Interviewer: The target is an ESAT-6-like protein from Mycolicibacter.

Target sequence: MADIIRVQVEALAAQSKNATDAAEEIGQRLAGLRTRMDNLASTWTGGTAAPAYLDIWNEISEECHDMIEDLSWIGKSLSAAASAYTRMEHGAVQAFHEVNRSAPDSGRL

Starting minibinder sequence: MSREELEREVENFLRWARESLESVRGLSESERRLVKYVWVRVFEKNFKGDEEAYERFRKILEEH

A model of the two together, with the target as the first chain:
Amino acid sequence: MADIIRVQVEALAAQSKNATDAAEEIGQRLAGLRTRMDNLASTWTGGTAAPAYLDIWNEISEECHDMIEDLSWIGKSLSAAASAYTRMEHGAVQAFHEVNRSAPDSGRL
Amino acid sequence: MSREELEREVENFLRWARESLESVRGLSESERRLVKYVWVRVFEKNFKGDEEAYERFRKILEEH
Repeated sequence: MADIIRVQVEALAAQSKNATDAAEEIGQRLAGLRTRMDNLASTWTGGTAAPAYLDIWNEISEECHDMIEDLSWIGKSLSAAASAYTRMEHGAVQAFHEVNRSAPDSGRL
Repeated sequence: MSREELEREVENFLRWARESLESVRGLSESERRLVKYVWVRVFEKNFKGDEEAYERFRKILEEH
């Protein structure tokens, strides 16, 4: 019984960590990509293509940022669920120990 | 816009798109596709209907 609950809590915690690590990694990669592209764009002069590129990149970056925040919220929600599950298990284990400490062994046939 | 100026605009677009895609060649497929998508949106905004420019741009996309 306790091993099954432990496995479930560990799975929730792992998924929470995976979600938050993914949000951080995606955010870092997007920022690095934006920096790389801004450095290249600093040499692009004249015409309409460079301003259009920057406008479109800003729009897409904002959409990606919103998705990254959603992923971070999912990770936080999984961590909260894991913590709640652990508290419920602790309460059940404590109640079991209280009962067993007071109850005699029945010794029934 | 002069014919010479328009040709310069197309050449700059193609060069900058290629530079961008070469810069991200070692990154994930998702990152490369994002950059491709940005440049597709730029082409549609600035050069829609220019079939010669489109074919040159399409070849760049296929190479990366």

Designer: Every structure and outcome here is a computed prediction, with no experiment to confirm it.

Interviewer: True or false: mutating the binder's tryptophan 16 to serine and glutamate 31 to tyrosine would outperform the starting design.

Designer: False, it is predicted to do far worse, with no reliable placement on the target. Trp16, in the binder's first helix, originally covers target Trp44, Thr45, Ala49 and Ala50, while Glu31, in the second, meets target Arg29 and Leu33. Serine gives up much surface and tyrosine removes a charge, so either could be responsible.

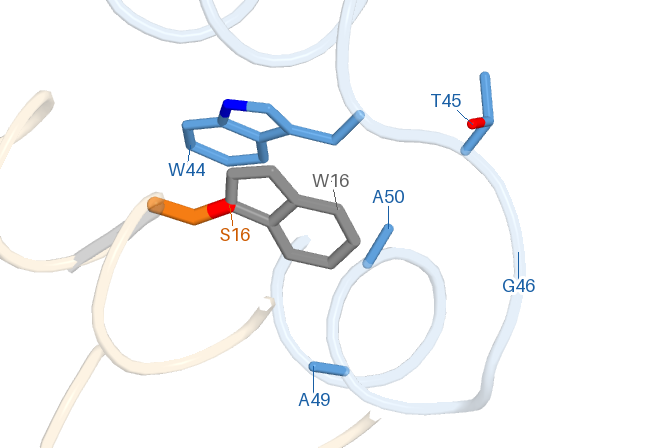
Tryptophan 16 to serine, overlaid on the earlier pose near target Trp44 and Thr45, with the old side chain gray, the new orange and target residues blue. The close-ups each come from a single predicted structure, whose polar contacts are dashed; a bond that most other predictions lack is treated as absent in the text.

Interviewer: My colleague thinks serine 20 to alanine with tryptophan 39 to phenylalanine would bind more poorly. Is that so?

Designer: No, predicted binding is comparable, so the starting design remains the current lead. In the first helix, Ala20 settles against target Met37, which serine only grazes. In the second, Phe39 keeps tryptophan's contact with target Trp44 but loses Tyr53. A small gain may offset a small loss.

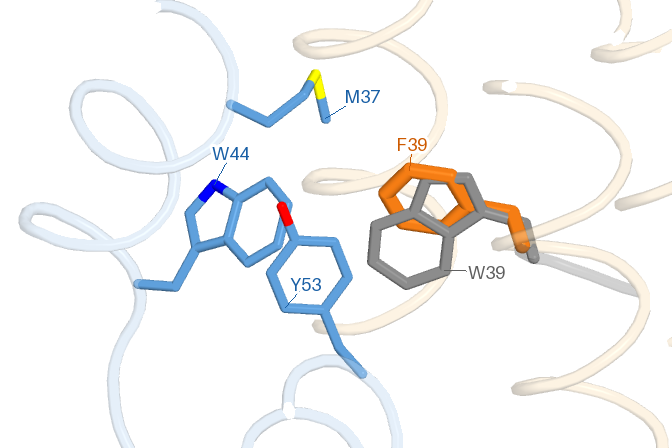
Tryptophan 39 to phenylalanine, with target Met37, Trp44 and Tyr53.

Interviewer: Does the binder attach better after tryptophan 16 to lysine, serine 20 to alanine and valine 38 to leucine?

Designer: Yes, it is predicted to, and this becomes the current lead. Lys16 still lies against target Trp44 and adds hydrogen bonds to Thr43 and the Leu40 backbone. Ala20 again meets target Met37. In the second helix, Leu38 keeps valine's contacts with target Tyr53, Trp57 and Ile60 and also reaches Met37 and Ile56. It plausibly fills that hydrophobic surface better, though the mutations share the credit.

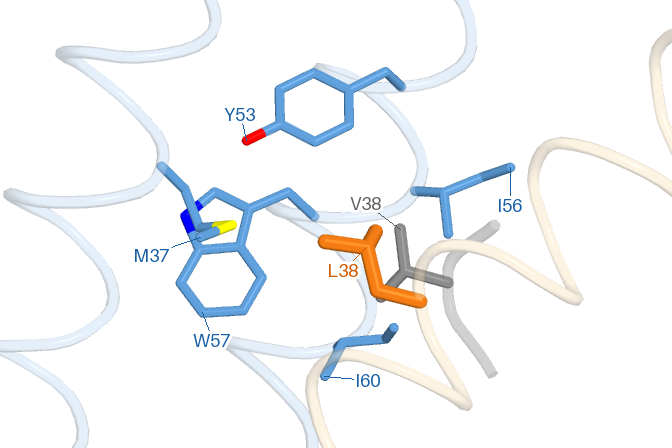
Valine 38 to leucine, with target Met37, Tyr53, Ile56, Trp57 and Ile60.

Interviewer: True or false: valine 24 to alanine with lysine 45 to histidine would beat the current lead.

Designer: False, they tie in the prediction, and neither mutation is kept. Val24, in the first helix, only brushes the target, so alanine has little to lose. His45, in the second, retains lysine's contact with target Ile56 and adds Ala52, without evident benefit.

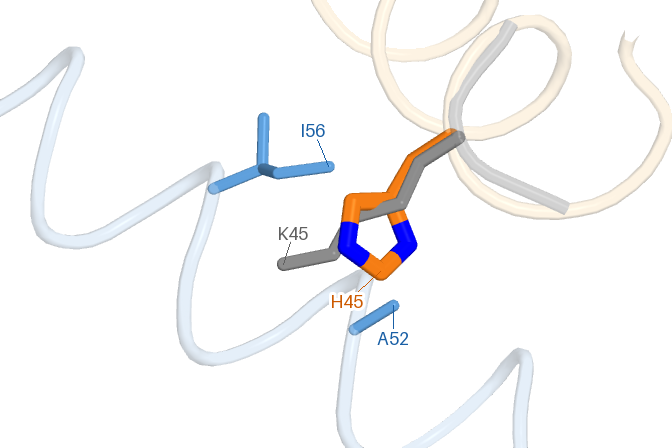
Lysine 45 to histidine, with target Ala52 and Ile56.

Interviewer: Is my colleague right to expect weaker binding from phenylalanine 13 to leucine, leucine 38 to glutamine and arginine 41 to isoleucine?

Designer: Yes, far weaker in the prediction, which finds no dependable complex. Phe13, in the first helix, normally rests on target Trp44. Glutamine puts a polar group into Leu38's hydrophobic site, and isoleucine cannot make the salt bridge from second-helix Arg41 to target Glu59. Any of these could hurt.

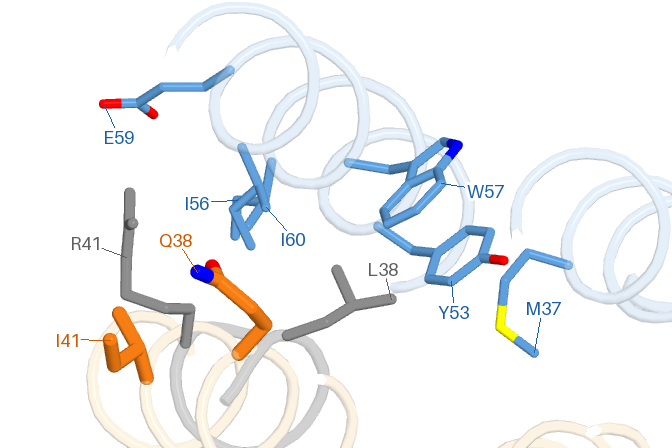
Leucine 38 to glutamine and arginine 41 to isoleucine, overlaid on the earlier pose near target Tyr53, Trp57 and Glu59.

Interviewer: Does attachment improve with arginine 41 to lysine, valine 42 to threonine and asparagine 46 to arginine?

Designer: No, it is predicted to be much poorer, with the docking uncertain. All lie in the second helix. Lysine preserves the charge facing target Glu59, but threonine brings a hydroxyl to Val42's contact with target Tyr53 and Ile56. Arginine may crowd the spot where Asn46 hydrogen-bonds to target Thr48.

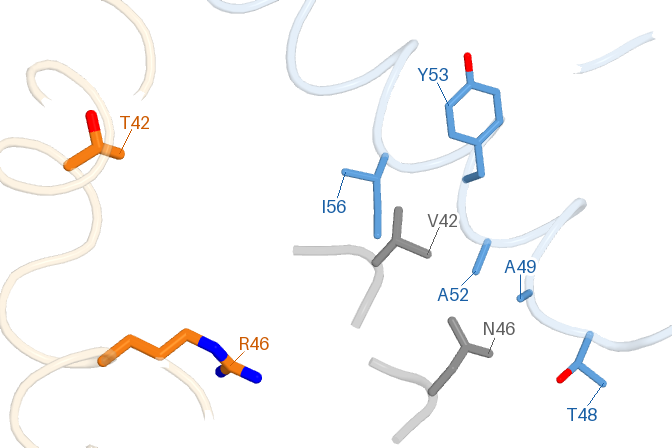
Asparagine 46 to arginine and valine 42 to threonine, overlaid on the earlier pose near target Thr48, Ala49, Tyr53 and Ile56.

Interviewer: True or false: glutamate 9 to arginine, glutamate 19 to glutamine and leucine 27 to methionine would outperform the current lead.

Designer: False, the variant is predicted to fall far behind, without a settled position. Glu9, in the first helix, hydrogen-bonds to the target's loop backbone at Gly47 and Thr48. A carboxylate can accept bonds from backbone amides, and arginine cannot. The other mutations look milder, affecting Glu19 against target Leu40 and loop residue Leu27 against target Arg36, but cannot be cleared.

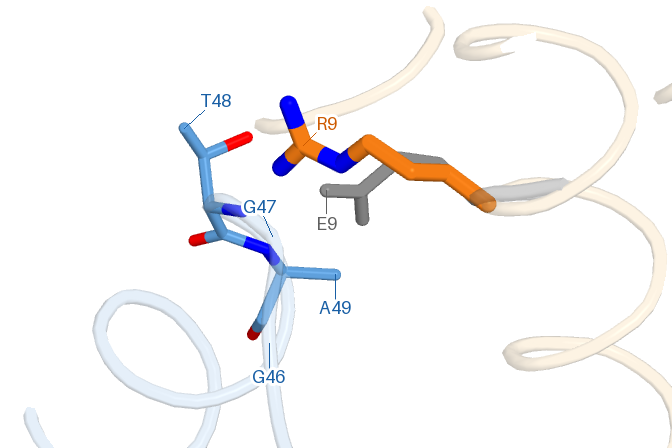
Glutamate 9 to arginine, overlaid on the earlier pose near target Gly47 and Thr48.

Interviewer: My colleague expects poorer binding from glutamate 9 to phenylalanine, leucine 27 to tryptophan and leucine 34 to tyrosine. Do you agree?

Designer: Yes, predicted binding is far poorer, and no trustworthy arrangement emerges. Phenylalanine cannot replace Glu9's hydrogen bonds. Larger rings may also fit badly where Leu27 meets target Arg36 and where second-helix Leu34 meets target Ile60 and Cys64.

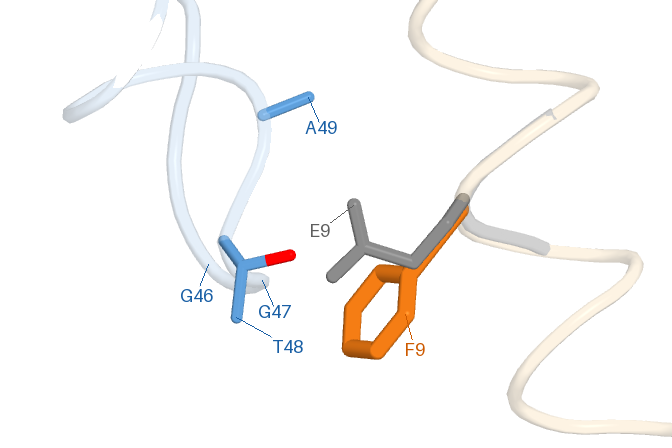
Glutamate 9 to phenylalanine, overlaid on the earlier pose near target Gly46 through Ala49.

Interviewer: Does the binder hold on better after glutamate 9 to arginine, glutamate 19 to proline and glutamate 31 to aspartate?

Designer: No, it is predicted to hold far less well, and its placement is doubtful. Besides losing Glu9's carboxylate, it gains a proline that probably distorts the first helix. Aspartate may also be too short for Glu31's salt bridge to target Arg29.

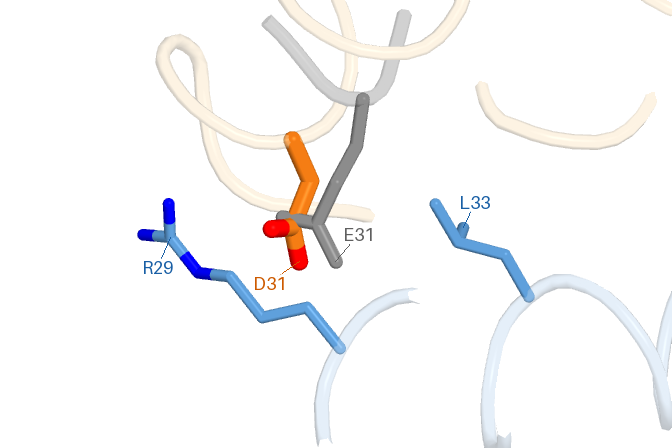
Glutamate 31 to aspartate, with target Arg29 and Leu33.

Interviewer: True or false: asparagine 12 to glutamate with tyrosine 54 to lysine would beat the current lead.

Designer: True, it is predicted to bind better, and both mutations carry forward. In the first helix, Asn12 only skims target Trp44 and Thr45, whereas the longer glutamate lies against Trp44. Position 54, in the binder's third helix, has no lasting target contact either way, so any contribution from it is probably indirect.

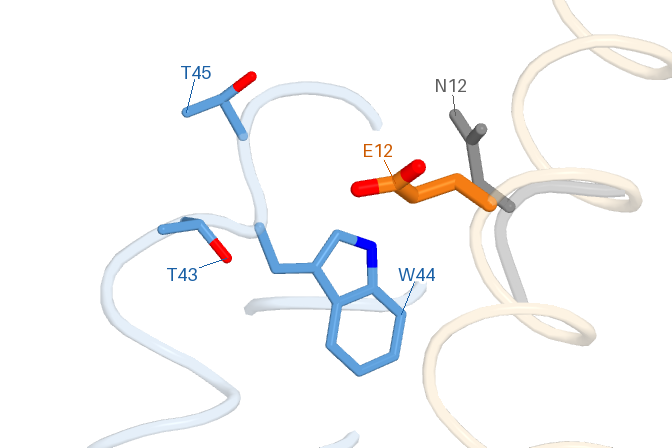
Asparagine 12 to glutamate, with target Thr43, Trp44 and Thr45.

Interviewer: Would leucine 27 to alanine with asparagine 46 to threonine weaken binding, as my colleague suspects?

Designer: No, predicted binding is similar, and the current lead stays. Ala27 loses leucine's contact with target Arg36, while Thr46 rests on target Thr48 as well as Ala49. Either the effects cancel or neither matters much.

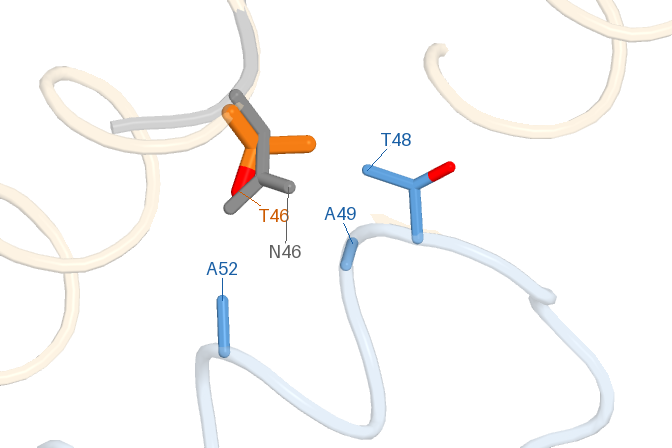
Asparagine 46 to threonine, with target Thr48, Ala49 and Ala52.

Interviewer: Is attachment better with valine 10 to isoleucine, tryptophan 39 to phenylalanine and asparagine 46 to valine?

Designer: Yes, the prediction improves, making this the current lead. Phe39 now keeps target Trp44 and Tyr53 and adds Leu40. Val46 offers a compact nonpolar surface to target Ala49 and, newly, Thr48. First-helix position 10 stays off the target. Phe39 also appears in an earlier tie, so its benefit may depend on context or belong to its companions.

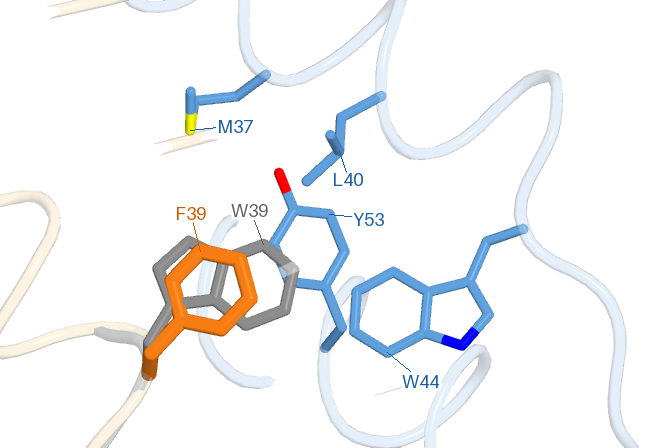
Tryptophan 39 to phenylalanine, with target Met37, Leu40, Trp44 and Tyr53.

Interviewer: True or false: glutamate 19 to asparagine with leucine 34 to phenylalanine would outperform the current lead.

Designer: False, it is predicted to underperform. The shorter Asn19 loses contact with target Leu40. Phe34 spreads beyond target Ile60 to Leu33, Trp57 and Cys64, but touching more need not mean fitting better. Either the lost contact or the extra bulk could explain the decline.

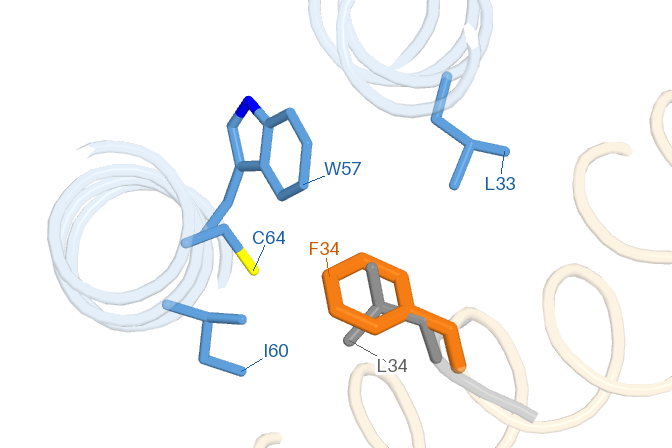
Leucine 34 to phenylalanine, with target Leu33, Trp57, Ile60 and Cys64.

Interviewer: My colleague thinks phenylalanine 13 to leucine, glutamate 31 to methionine and arginine 41 to isoleucine would bind more poorly. Is that true?

Designer: Yes, much more poorly in the prediction, with no convincing complex. The variant removes the ring beside target Trp44 and the charges facing target Arg29 and Glu59. Leu38 is intact this time, which suggests it cannot hold the interface alone.

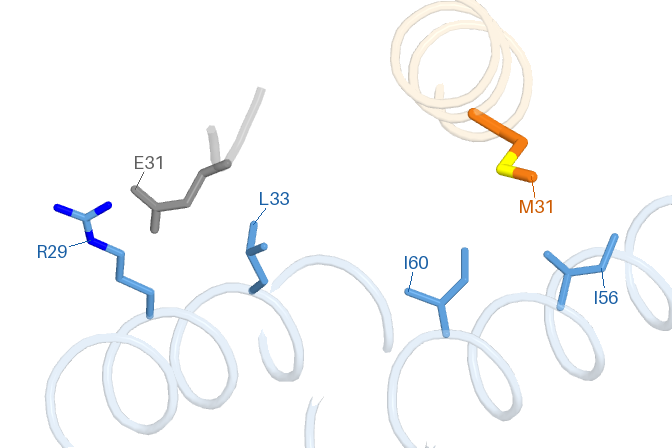
Glutamate 31 to methionine, overlaid on the earlier pose near target Arg29 and Leu33.

Interviewer: Does the binder attach better after leucine 27 to valine, leucine 38 to serine and valine 42 to tryptophan?

Designer: No, predicted attachment is far worse, and the binding position is unresolved. Serine probably leaves a gap where Leu38 meets target Trp57 and Ile60. Tryptophan may overfill Val42's site against target Ala52, Tyr53 and Ile56. Shortening Leu27 seems less suspect, since alanine there appears in a tie.

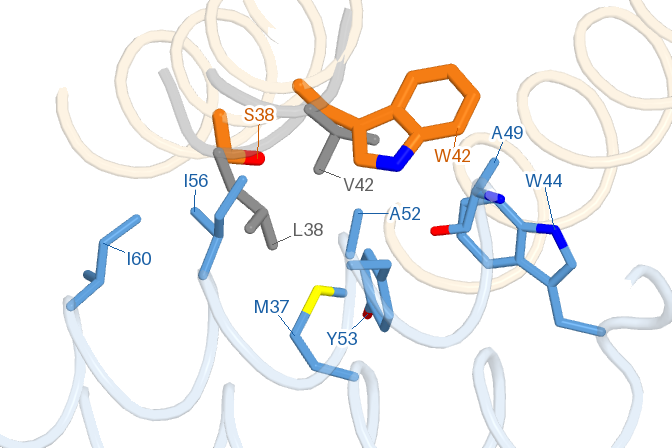
Valine 42 to tryptophan and leucine 38 to serine, overlaid on the earlier pose near target Ala52, Tyr53, Ile56 and Ile60.

Interviewer: True or false: phenylalanine 13 to histidine, lysine 16 to aspartate and arginine 41 to glutamate would beat the current lead.

Designer: False, it is predicted to trail badly, with no credible docking. Histidine is a more polar partner for target Trp44. Aspartate lacks Lys16's reach and cannot donate its hydrogen bonds to target Thr43. Glu41 would probably repel target Glu59.

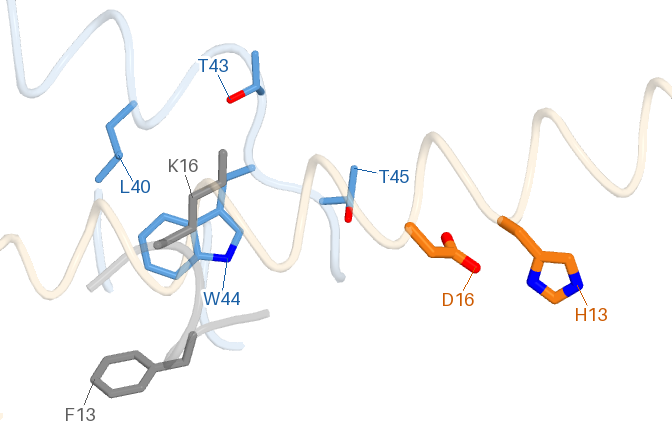
Lysine 16 to aspartate and phenylalanine 13 to histidine, overlaid on the earlier pose near target Thr43 and Trp44.

Interviewer: Is my colleague right that glycine 49 to aspartate with glutamate 51 to proline would weaken binding?

Designer: No, the predictions are comparable, so the current lead stands. These positions, in a binder loop and its third helix, make no sustained target contact before or after, which may explain the tolerance.

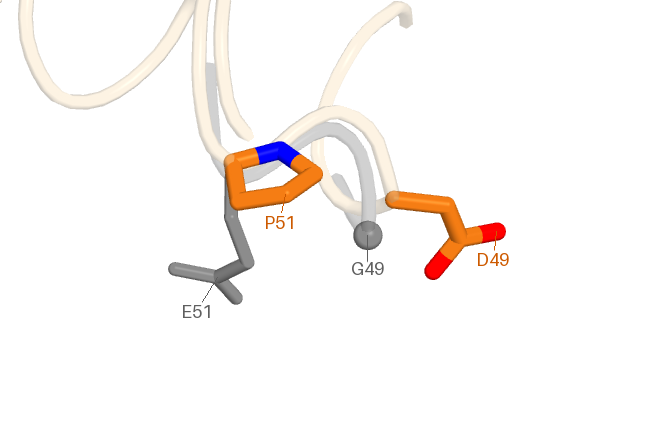
Glycine 49 to aspartate and glutamate 51 to proline, with no target residue close enough to draw.

Interviewer: Does attachment improve with glutamate 9 to serine, glutamate 12 to glutamine and valine 24 to phenylalanine?

Designer: No, it is predicted to weaken. Ser9 loses glutamate's hydrogen bonds to the backbone of target Gly47, Thr48 and Ala49. Gln12 stays against target Trp44 but drops the hydrogen bonds Glu12 makes to Thr45 in the current lead. Phe24 gains contact with target Leu33, Arg36 and Met37, apparently without compensating.

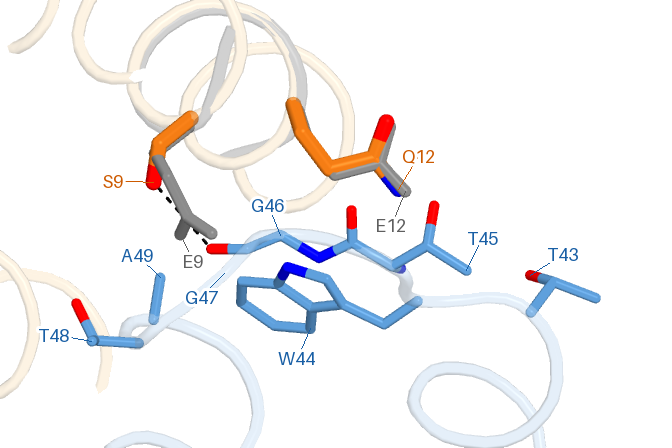
Glutamate 9 to serine and glutamate 12 to glutamine, with target Thr43 through Ala49.

Interviewer: Which design comes out best?

Designer: The one carrying Ile10, Glu12, Lys16, Ala20, Leu38, Phe39, Val46 and Lys54. Its interface is modelled confidently, and its predicted binding is far better than the starting design's.

Final sequence: MSREELEREIEEFLRKAREALESVRGLSESERRLVKYLFVRVFEKVFKGDEEAKERFRKILEEH

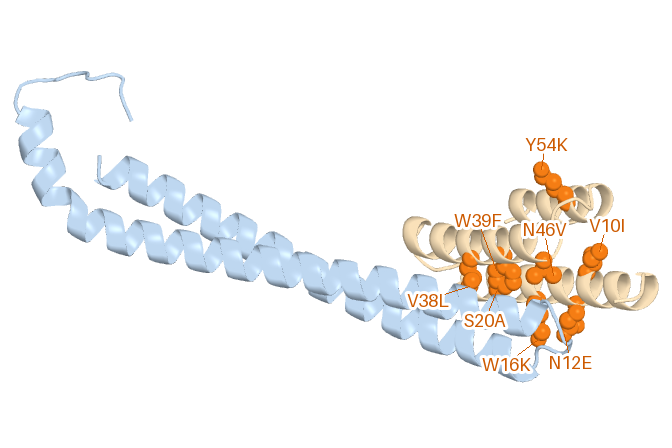
The final complex, with the target pale blue, the binder pale orange and side chains that differ from the start as orange spheres.

Interviewer: What does this target want from a binder?

Designer: The predictions favor hydrogen-bonding partners around the target's loop, from Thr43 to Ala49: glutamates at binder positions 9 and 12, and lysine at 16. They favor aromatic rings at binder positions 13 and 39 against target Trp44. Along the target's helical face, from Ala49 to Ile60, they favor moderately sized hydrophobic side chains: binder Leu34, Leu38, Val42 and Val46. At the edges, binder Arg41 and Glu31 suit target Glu59 and Arg29.

They disfavor replacing those charged residues, putting polar groups at binder positions 38 or 42, adding bulk at 34 or 42, and placing proline midway along the first helix. Because every variant combines mutations, these preferences are inferred from patterns, and no single residue's effect is isolated.